# Designing a minibinder against a Veillonella phage baseplate plug family protein

The target is a phage baseplate plug family protein from Veillonella.

Target sequence: MYQIELADANDFVTKVTLDGDIYYLHFAWSGTMWTLDVRDSNNIDIVRGIAVRANYPLLLPYSRLLPLKGQLLVIINAKDLDITRSDFVEGRAKLVYMTAEEVEAIATSIS

Starting binder: MKKEYIKEFKKDFKKNKKIFKKFEEKYGFDWVFDILEKGEIFSKDAFLQVGIIMFAIIEIDKSKESKKALKILLKLIKKYPEILKEDN

Co-folded model of the target and the binder:
Amino acid sequence: MYQIELADANDFVTKVTLDGDIYYLHFAWSGTMWTLDVRDSNNIDIVRGIAVRANYPLLLPYSRLLPLKGQLLVIINAKDLDITRSDFVEGRAKLVYMTAEEVEAIATSIS
Amino acid sequence: MKKEYIKEFKKDFKKNKKIFKKFEEKYGFDWVFDILEKGEIFSKDAFLQVGIIMFAIIEIDKSKESKKALKILLKLIKKYPEILKEDN
Repeated sequence: MYQIELADANDFVTKVTLDGDIYYLHFAWSGTMWTLDVRDSNNIDIVRGIAVRANYPLLLPYSRLLPLKGQLLVIINAKDLDITRSDFVEGRAKLVYMTAEEVEAIATSIS
Repeated sequence: MKKEYIKEFKKDFKKNKKIFKKFEEKYGFDWVFDILEKGEIFSKDAFLQVGIIMFAIIEIDKSKESKKALKILLKLIKKYPEILKEDN
């Protein structure tokens, strides 16, 4: 599992490598919430308008559209899960990727 | 019998209530622990997603006590697999 650093801006794109493949993540602050678009290695949208929620598997509703077997998560280590504009830069919220191998290991441990 | 396994699961769950309560107080997941404490059947797919999130939280926080709580919970689930229902 590894952390993805986010910019201190209302709108930005960050390049990431997820399980060996290149993706671009477009984050935008709407004024009330963060939204996420996932783009392929050519910077072309695959999924748009993902609501960024803490302690929730962001890619799960879109598993049919994405070849990713890992999981993209925003983690807040507290009971208040509302994400503010500044939570990423202040470190209260952390964007992490759990690899496909790690997800499979967890799935095996409960089978 | 399902009823007999559920009764034994609830008994073993209750033995660990203190460490689960500490986890709940720190990170939440009240709804998860409430379902399990009542011995209600839990979706296997939903429990996997809960497990992924809990592992991520613990890995970031590096809490030995919370890691122990999760390990005990997973051990209980493995001992009483009938509390997880397969979804389509």

Structures and binding changes alike come from a computer model's assessment of each variant's interface, not from measurement.

Round 1. What do G51L and F55Y do in the binder's third helix, where G51 grazes target I106 and F55 rests against it? Prediction: binding is improved, and this design becomes the reference. L51 reaches I106 and I110 on the target's terminal helix, while Y55 keeps its I106 contact. Leucine plausibly adds nonpolar surface and steadies the helix, though this round cannot divide the credit.

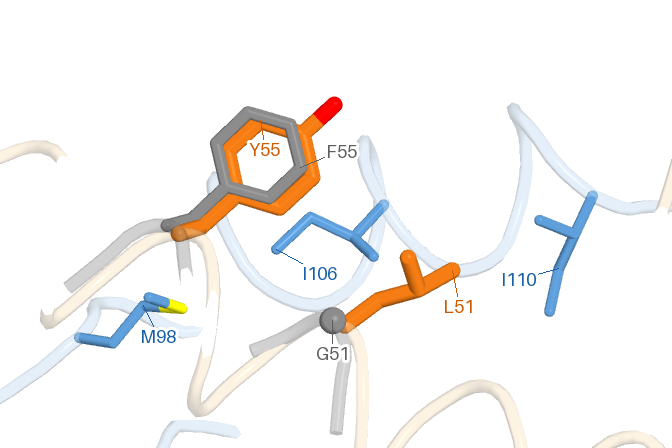
G51L and F55Y near target M98, I106 and I110, with old side chains gray, new ones orange and target residues blue. Throughout, dashed lines are the polar contacts of just the one model drawn; a bond that most other predictions lack is treated as absent in the text.

Round 2. Does I58A matter, when I58 in the same helix has no lasting target contact? Prediction: it strengthens binding and joins the reference. A58 makes no lasting contact either, but binder I53 gains target L73 and I75, and binder L48 gains I110. The effect looks indirect, perhaps a change in how the helix sits.

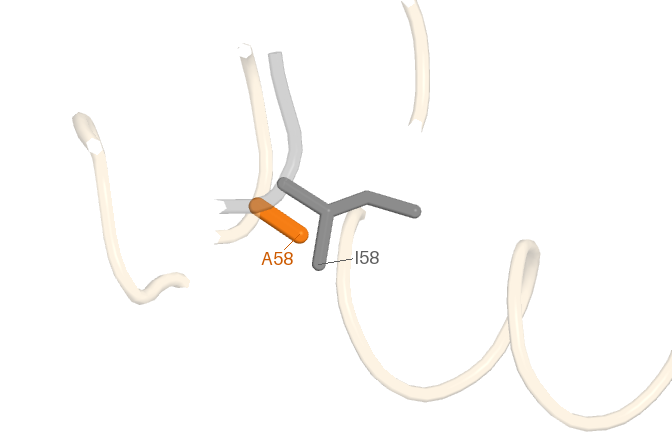
I58A, with no target residue near enough to be drawn.

Round 3. Binder Q49 lies against target P57 and L60, and loop residue L84 against target I110. What follows from Q49A with L84I? Prediction: the pair weakens binding, so the reference stays. I84 still meets I110, but A49 reaches only P57. Lost reach could contribute, although neither change is isolated here.

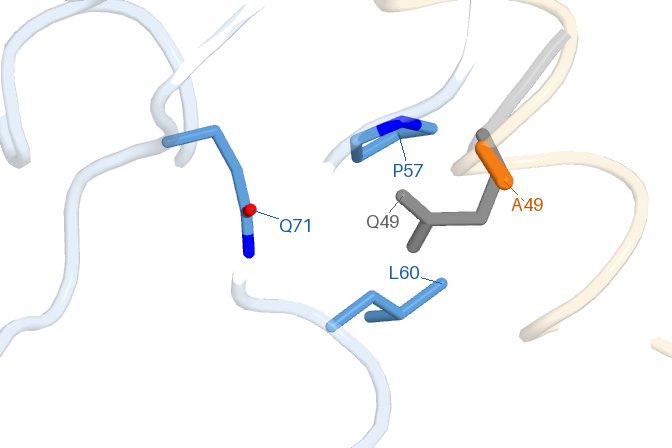
Q49A beside target P57, L60 and Q71.

Round 4. What if Q49A comes with D61E, which lengthens a third-helix residue touching target N77? Prediction: binding is reduced, and neither change is kept. E61 hydrogen-bonds to N77 and forms a salt bridge with target K94, while A49 again loses target L60. The new polar contacts apparently do not make up for what is lost.

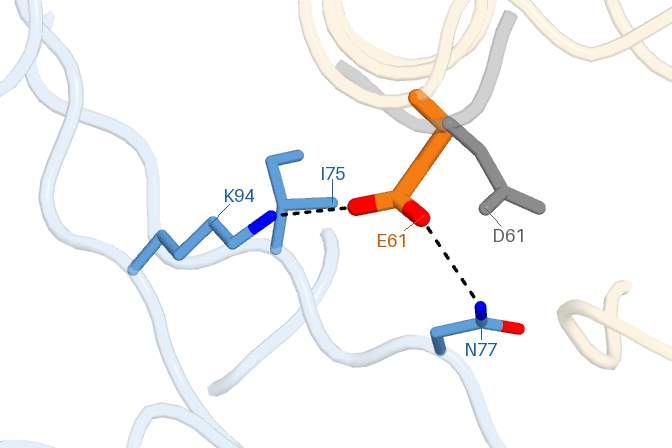
D61E near target I75, N77 and K94.

Round 5. Binder K44 touches target I110 and hydrogen-bonds to its backbone, while binder I60 contacts target M1, I75, K94 and V96. How do K44R and I60V fare? Prediction: this is a weaker binder, and it is set aside. R44 bonds to the A107 backbone and S111 instead, and V60 retains only I75. Valine, one carbon smaller, may underfill this patch, but either change could be responsible.

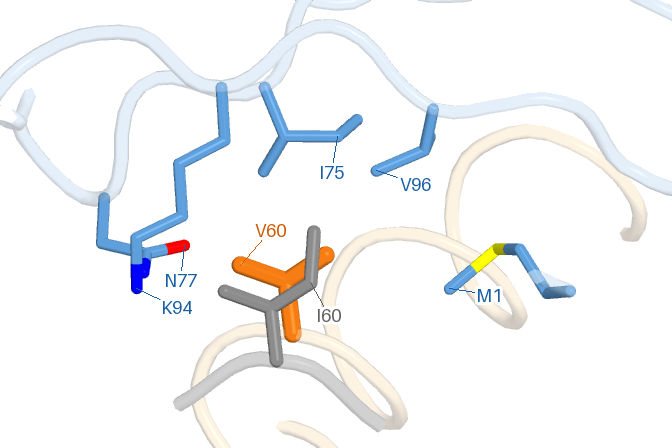
I60V among target M1, I75, N77, K94 and V96.

Round 6. And I60V with F29H, at a binder loop position that only brushes target N55? Prediction: binding is weakened, leaving the reference in place. H29 hydrogen-bonds to N55, while V60 again holds only target I75. Burying less nonpolar surface may outweigh the added bond.

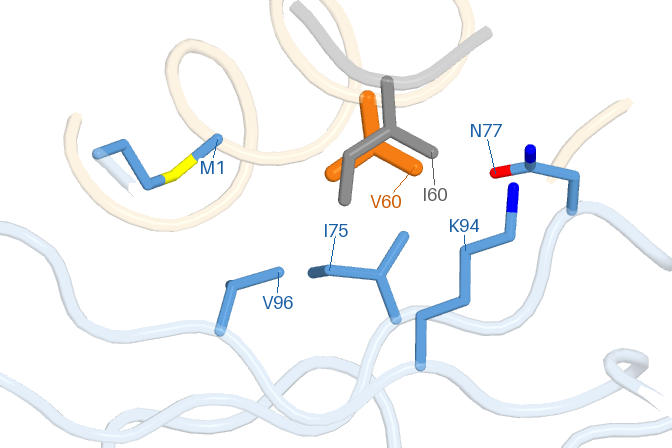
I60V with target M1, I75, N77, K94 and V96 around it.

Round 7. Binder loop residue G28 just reaches target K79. What happens when G28Y accompanies I60H, at the position touching target M1, I75, K94 and V96? Prediction: binding is greatly reduced, and both are dropped. Y28 lies against target N77, A78 and K79, but H60 loses M1 and V96. A polar ring may suit this largely nonpolar patch poorly, and replacing glycine may also strain the loop.

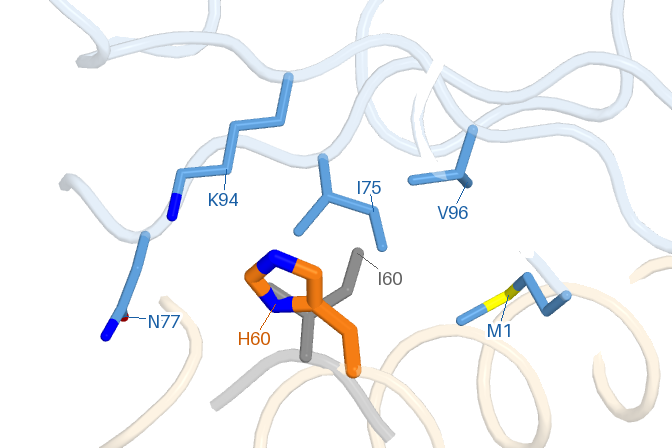
I60H near target M1, I75, N77, K94 and V96.

Round 8. Binder L51 spans target I106 and I110, so what does L51F do? Prediction: it weakens binding, and leucine stays. F51 touches only I110, and binder I53 loses target Y56, L73 and I75. The rigid ring probably fits less well and shifts the helix.

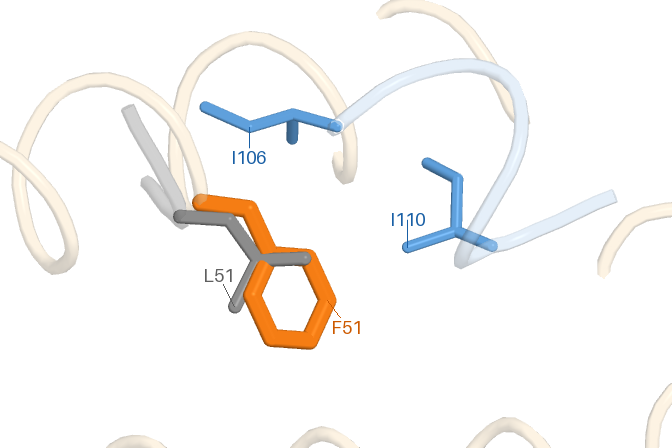
L51F beside target I106 and I110.

Round 9. What about Y55F, which removes a hydroxyl from the binder ring resting on target I106? Prediction: binding is essentially unchanged, and the reference keeps Y55. F55 makes the same contact. The hydroxyl seems dispensable, which points to G51L as the likely source of the gain in round 1.

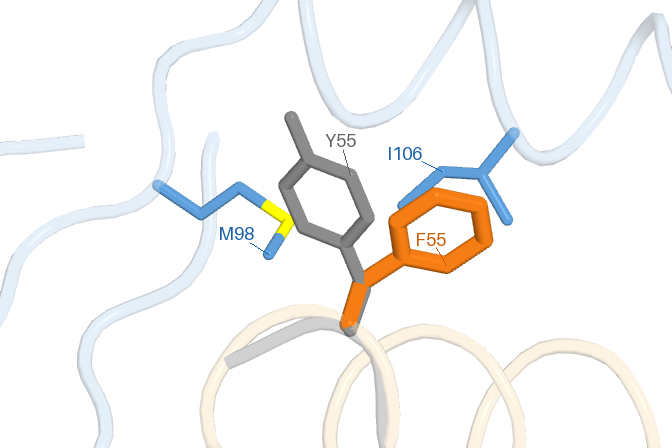
Y55F near target M98 and I106.

Round 10. How does K44R behave alone, replacing the binder lysine bonded to the backbone of target I110? Prediction: binding is reduced, so lysine remains. R44 keeps that bond and adds others to the A107 backbone and S111, but binder L48 loses I110 and binder I53 loses L73 and I75. Accommodating the larger charged group may cost nonpolar packing.

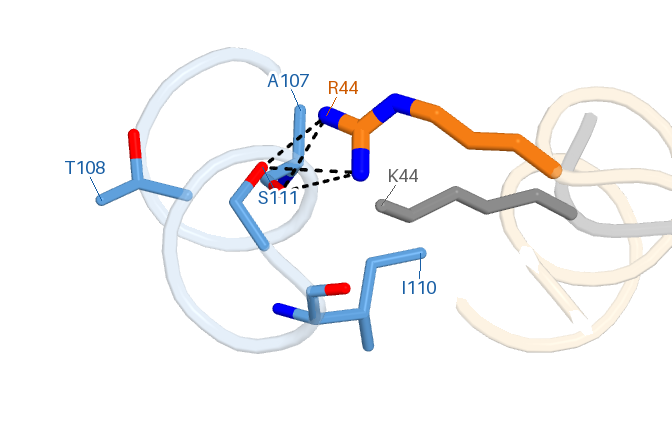
K44R near target A107, T108, I110 and S111.

Round 11. E24, in the binder's first helix, skims target K79, and binder L84 touches target I110. What comes of E24D with L84I? Prediction: the variant is a much weaker binder and is discarded. D24 forms a salt bridge with K79 and I84 keeps I110, yet binder L51 loses I110. Both new residues favor helices less than the old ones, which might alter the fold, but the cause is unresolved.

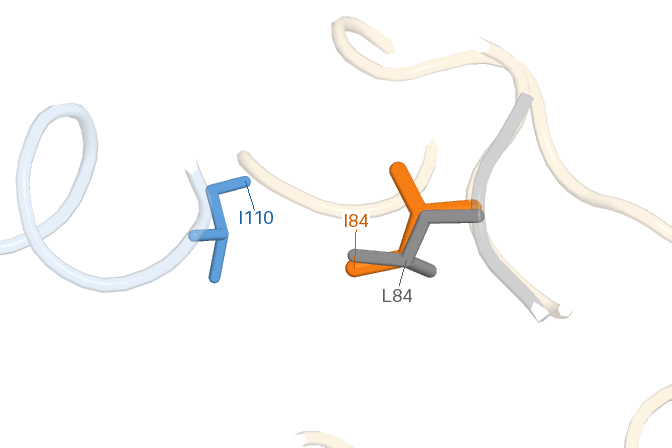
L84I beside target I110.

Round 12. What does Q49A do alone, at the binder position touching target P57 and L60? Prediction: it weakens binding sharply and is not adopted. A49 loses L60, as in rounds 3 and 4, suggesting that glutamine's length matters in all three. The contacts do not clearly explain why the paired versions suffer less.

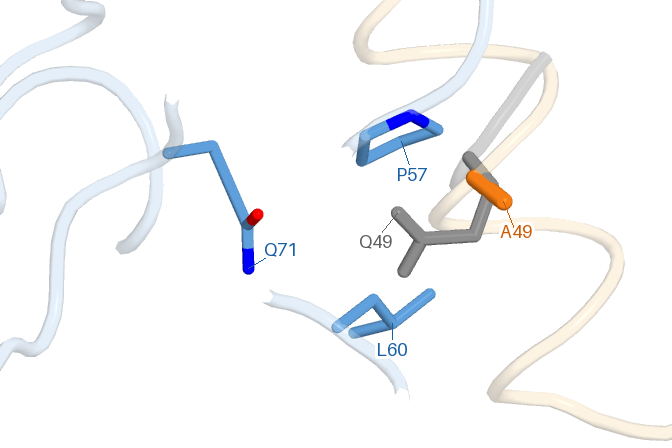
Q49A near target P57, L60 and Q71.

Round 13. Binder K26, in the first helix, lightly touches target N77, A78 and K79, and binder F29 grazes target N55. How do K26R and F29L fare? Prediction: binding is reduced, and the reference stands. R26 hydrogen-bonds to N77 and makes backbone bonds with A78 and K79, while L29 remains marginal. Binder I53 loses target Y56 and L73, so gains at the edge may come at the center's expense.

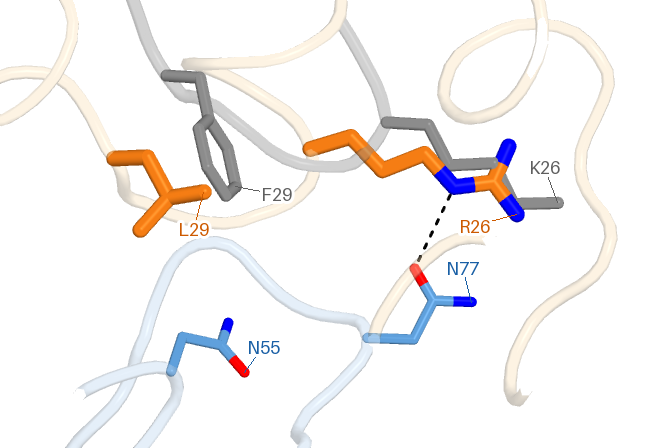
K26R and F29L near target N55 and N77.

Round 14. What does reversing a charge with E59R do, where the binder's third helix touches target M1? Prediction: binding is weakened, so glutamate stays. R59 still touches M1, but binder L48 and I53 lose contacts. A positive charge may be unwelcome near the target's amino terminus, though the contacts do not establish this.

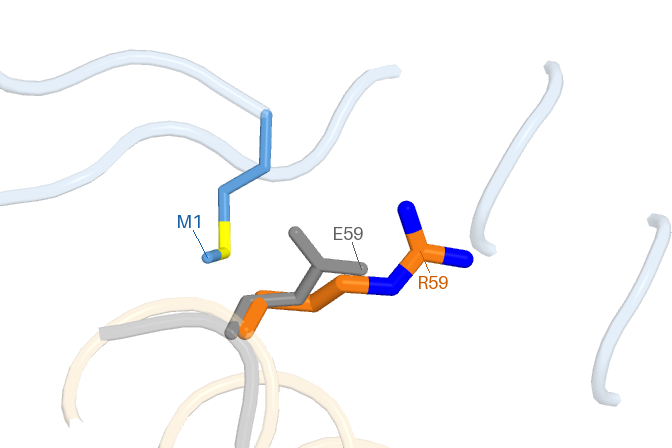
E59R beside target M1.

Round 15. And F29H alone, at the binder loop position brushing target N55? Prediction: binding is greatly reduced, and the change is left out. H29 stays marginal, without the hydrogen bond of round 6, and binder I53 loses target L73 and I75. Phenylalanine may support the binder's own fold, since every variant replacing it is predicted to be weaker.

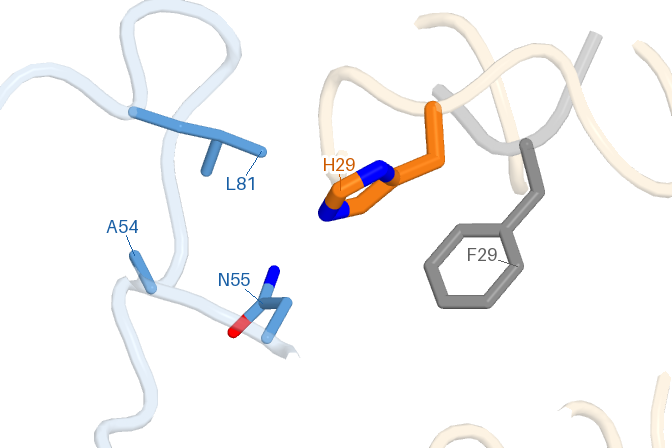
F29H near target A54, N55 and L81.

Round 16. What happens when K26F and K44M replace two binder lysines, one skimming target N77 to K79 and the other bonded to target I110? Prediction: this is a far weaker binder, and neither change carries forward. F26 makes a backbone bond with target A78. M44 still touches I110 but cannot donate lysine's hydrogen bond, a plausible cost that is not separable from K26F.

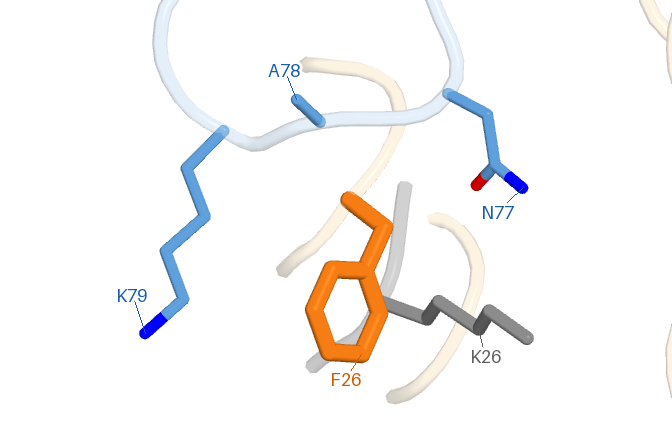
K26F near target N77, A78 and K79.

Round 17. Binder G28 grazes target K79, and I52 in the third helix rests on target L73 and M98. What do G28D and I52V do? Prediction: they weaken binding greatly, and the reference is retained. D28 meets target L81, while V52 keeps M98 and trades L73 for Q71 and V103. The smaller side chain may let the helix slide, or the loop may need glycine.

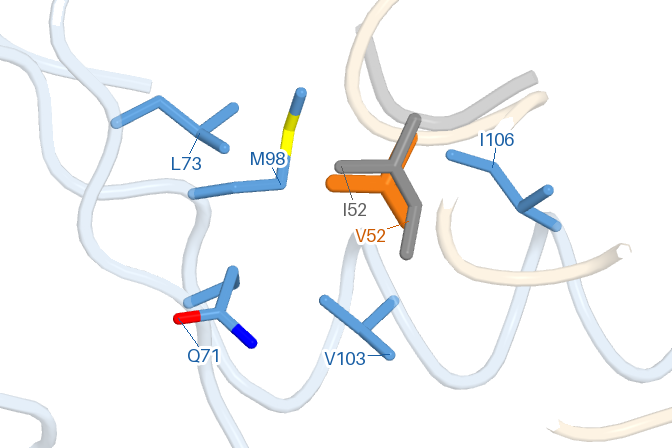
I52V among target Q71, L73, M98, V103 and I106.

The best design is the reference from round 2, carrying G51L, F55Y and I58A. It is expected to be a much stronger binder than the start, and its interface is modelled with confidence.

Final binder: MKKEYIKEFKKDFKKNKKIFKKFEEKYGFDWVFDILEKGEIFSKDAFLQVLIIMYAIAEIDKSKESKKALKILLKLIKKYPEILKEDN

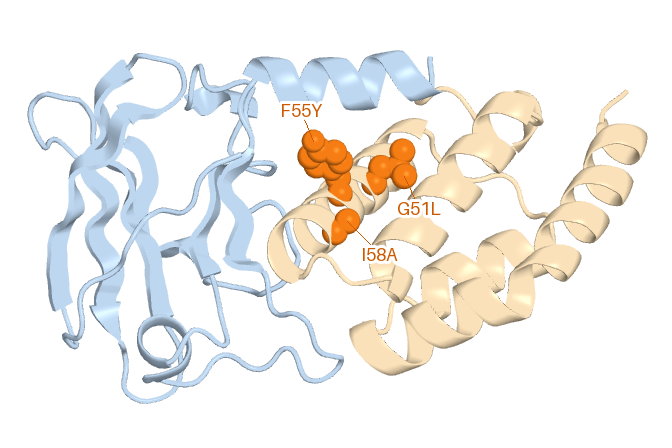
The final complex, with the target pale blue, the binder pale orange and side chains that differ from the start as orange spheres.

The predictions favor a largely nonpolar helix laid across two target surfaces. On the target's terminal helix, I106, A107 and I110 are covered by binder F47, L48, L51, Y55 and L84. Leucine suits position 51 better than phenylalanine, and apparently better than glycine, while either tyrosine or phenylalanine serves at 55. On the target's strands, L73, I75, V96 and M98 meet binder I52, I53, A56 and I60. Isoleucine looks the safest choice at 52 and 60, although replacements there were only tried in pairs. Binder I53 loses contacts in most of the weaker variants, so its packing seems worth protecting.

Around this core, the predictions favor lysine at binder position 44 for the target I110 backbone, glutamine at 49 to reach target P57 and L60, glutamate at 59 beside target M1, phenylalanine at 29 and alanine at 58. They argue against shortening Q49, placing arginine at 44 or 59, and trading central packing for polar contacts around target N77 and K79. Extra hydrogen bonds and salt bridges there repeatedly accompany weaker predicted binding.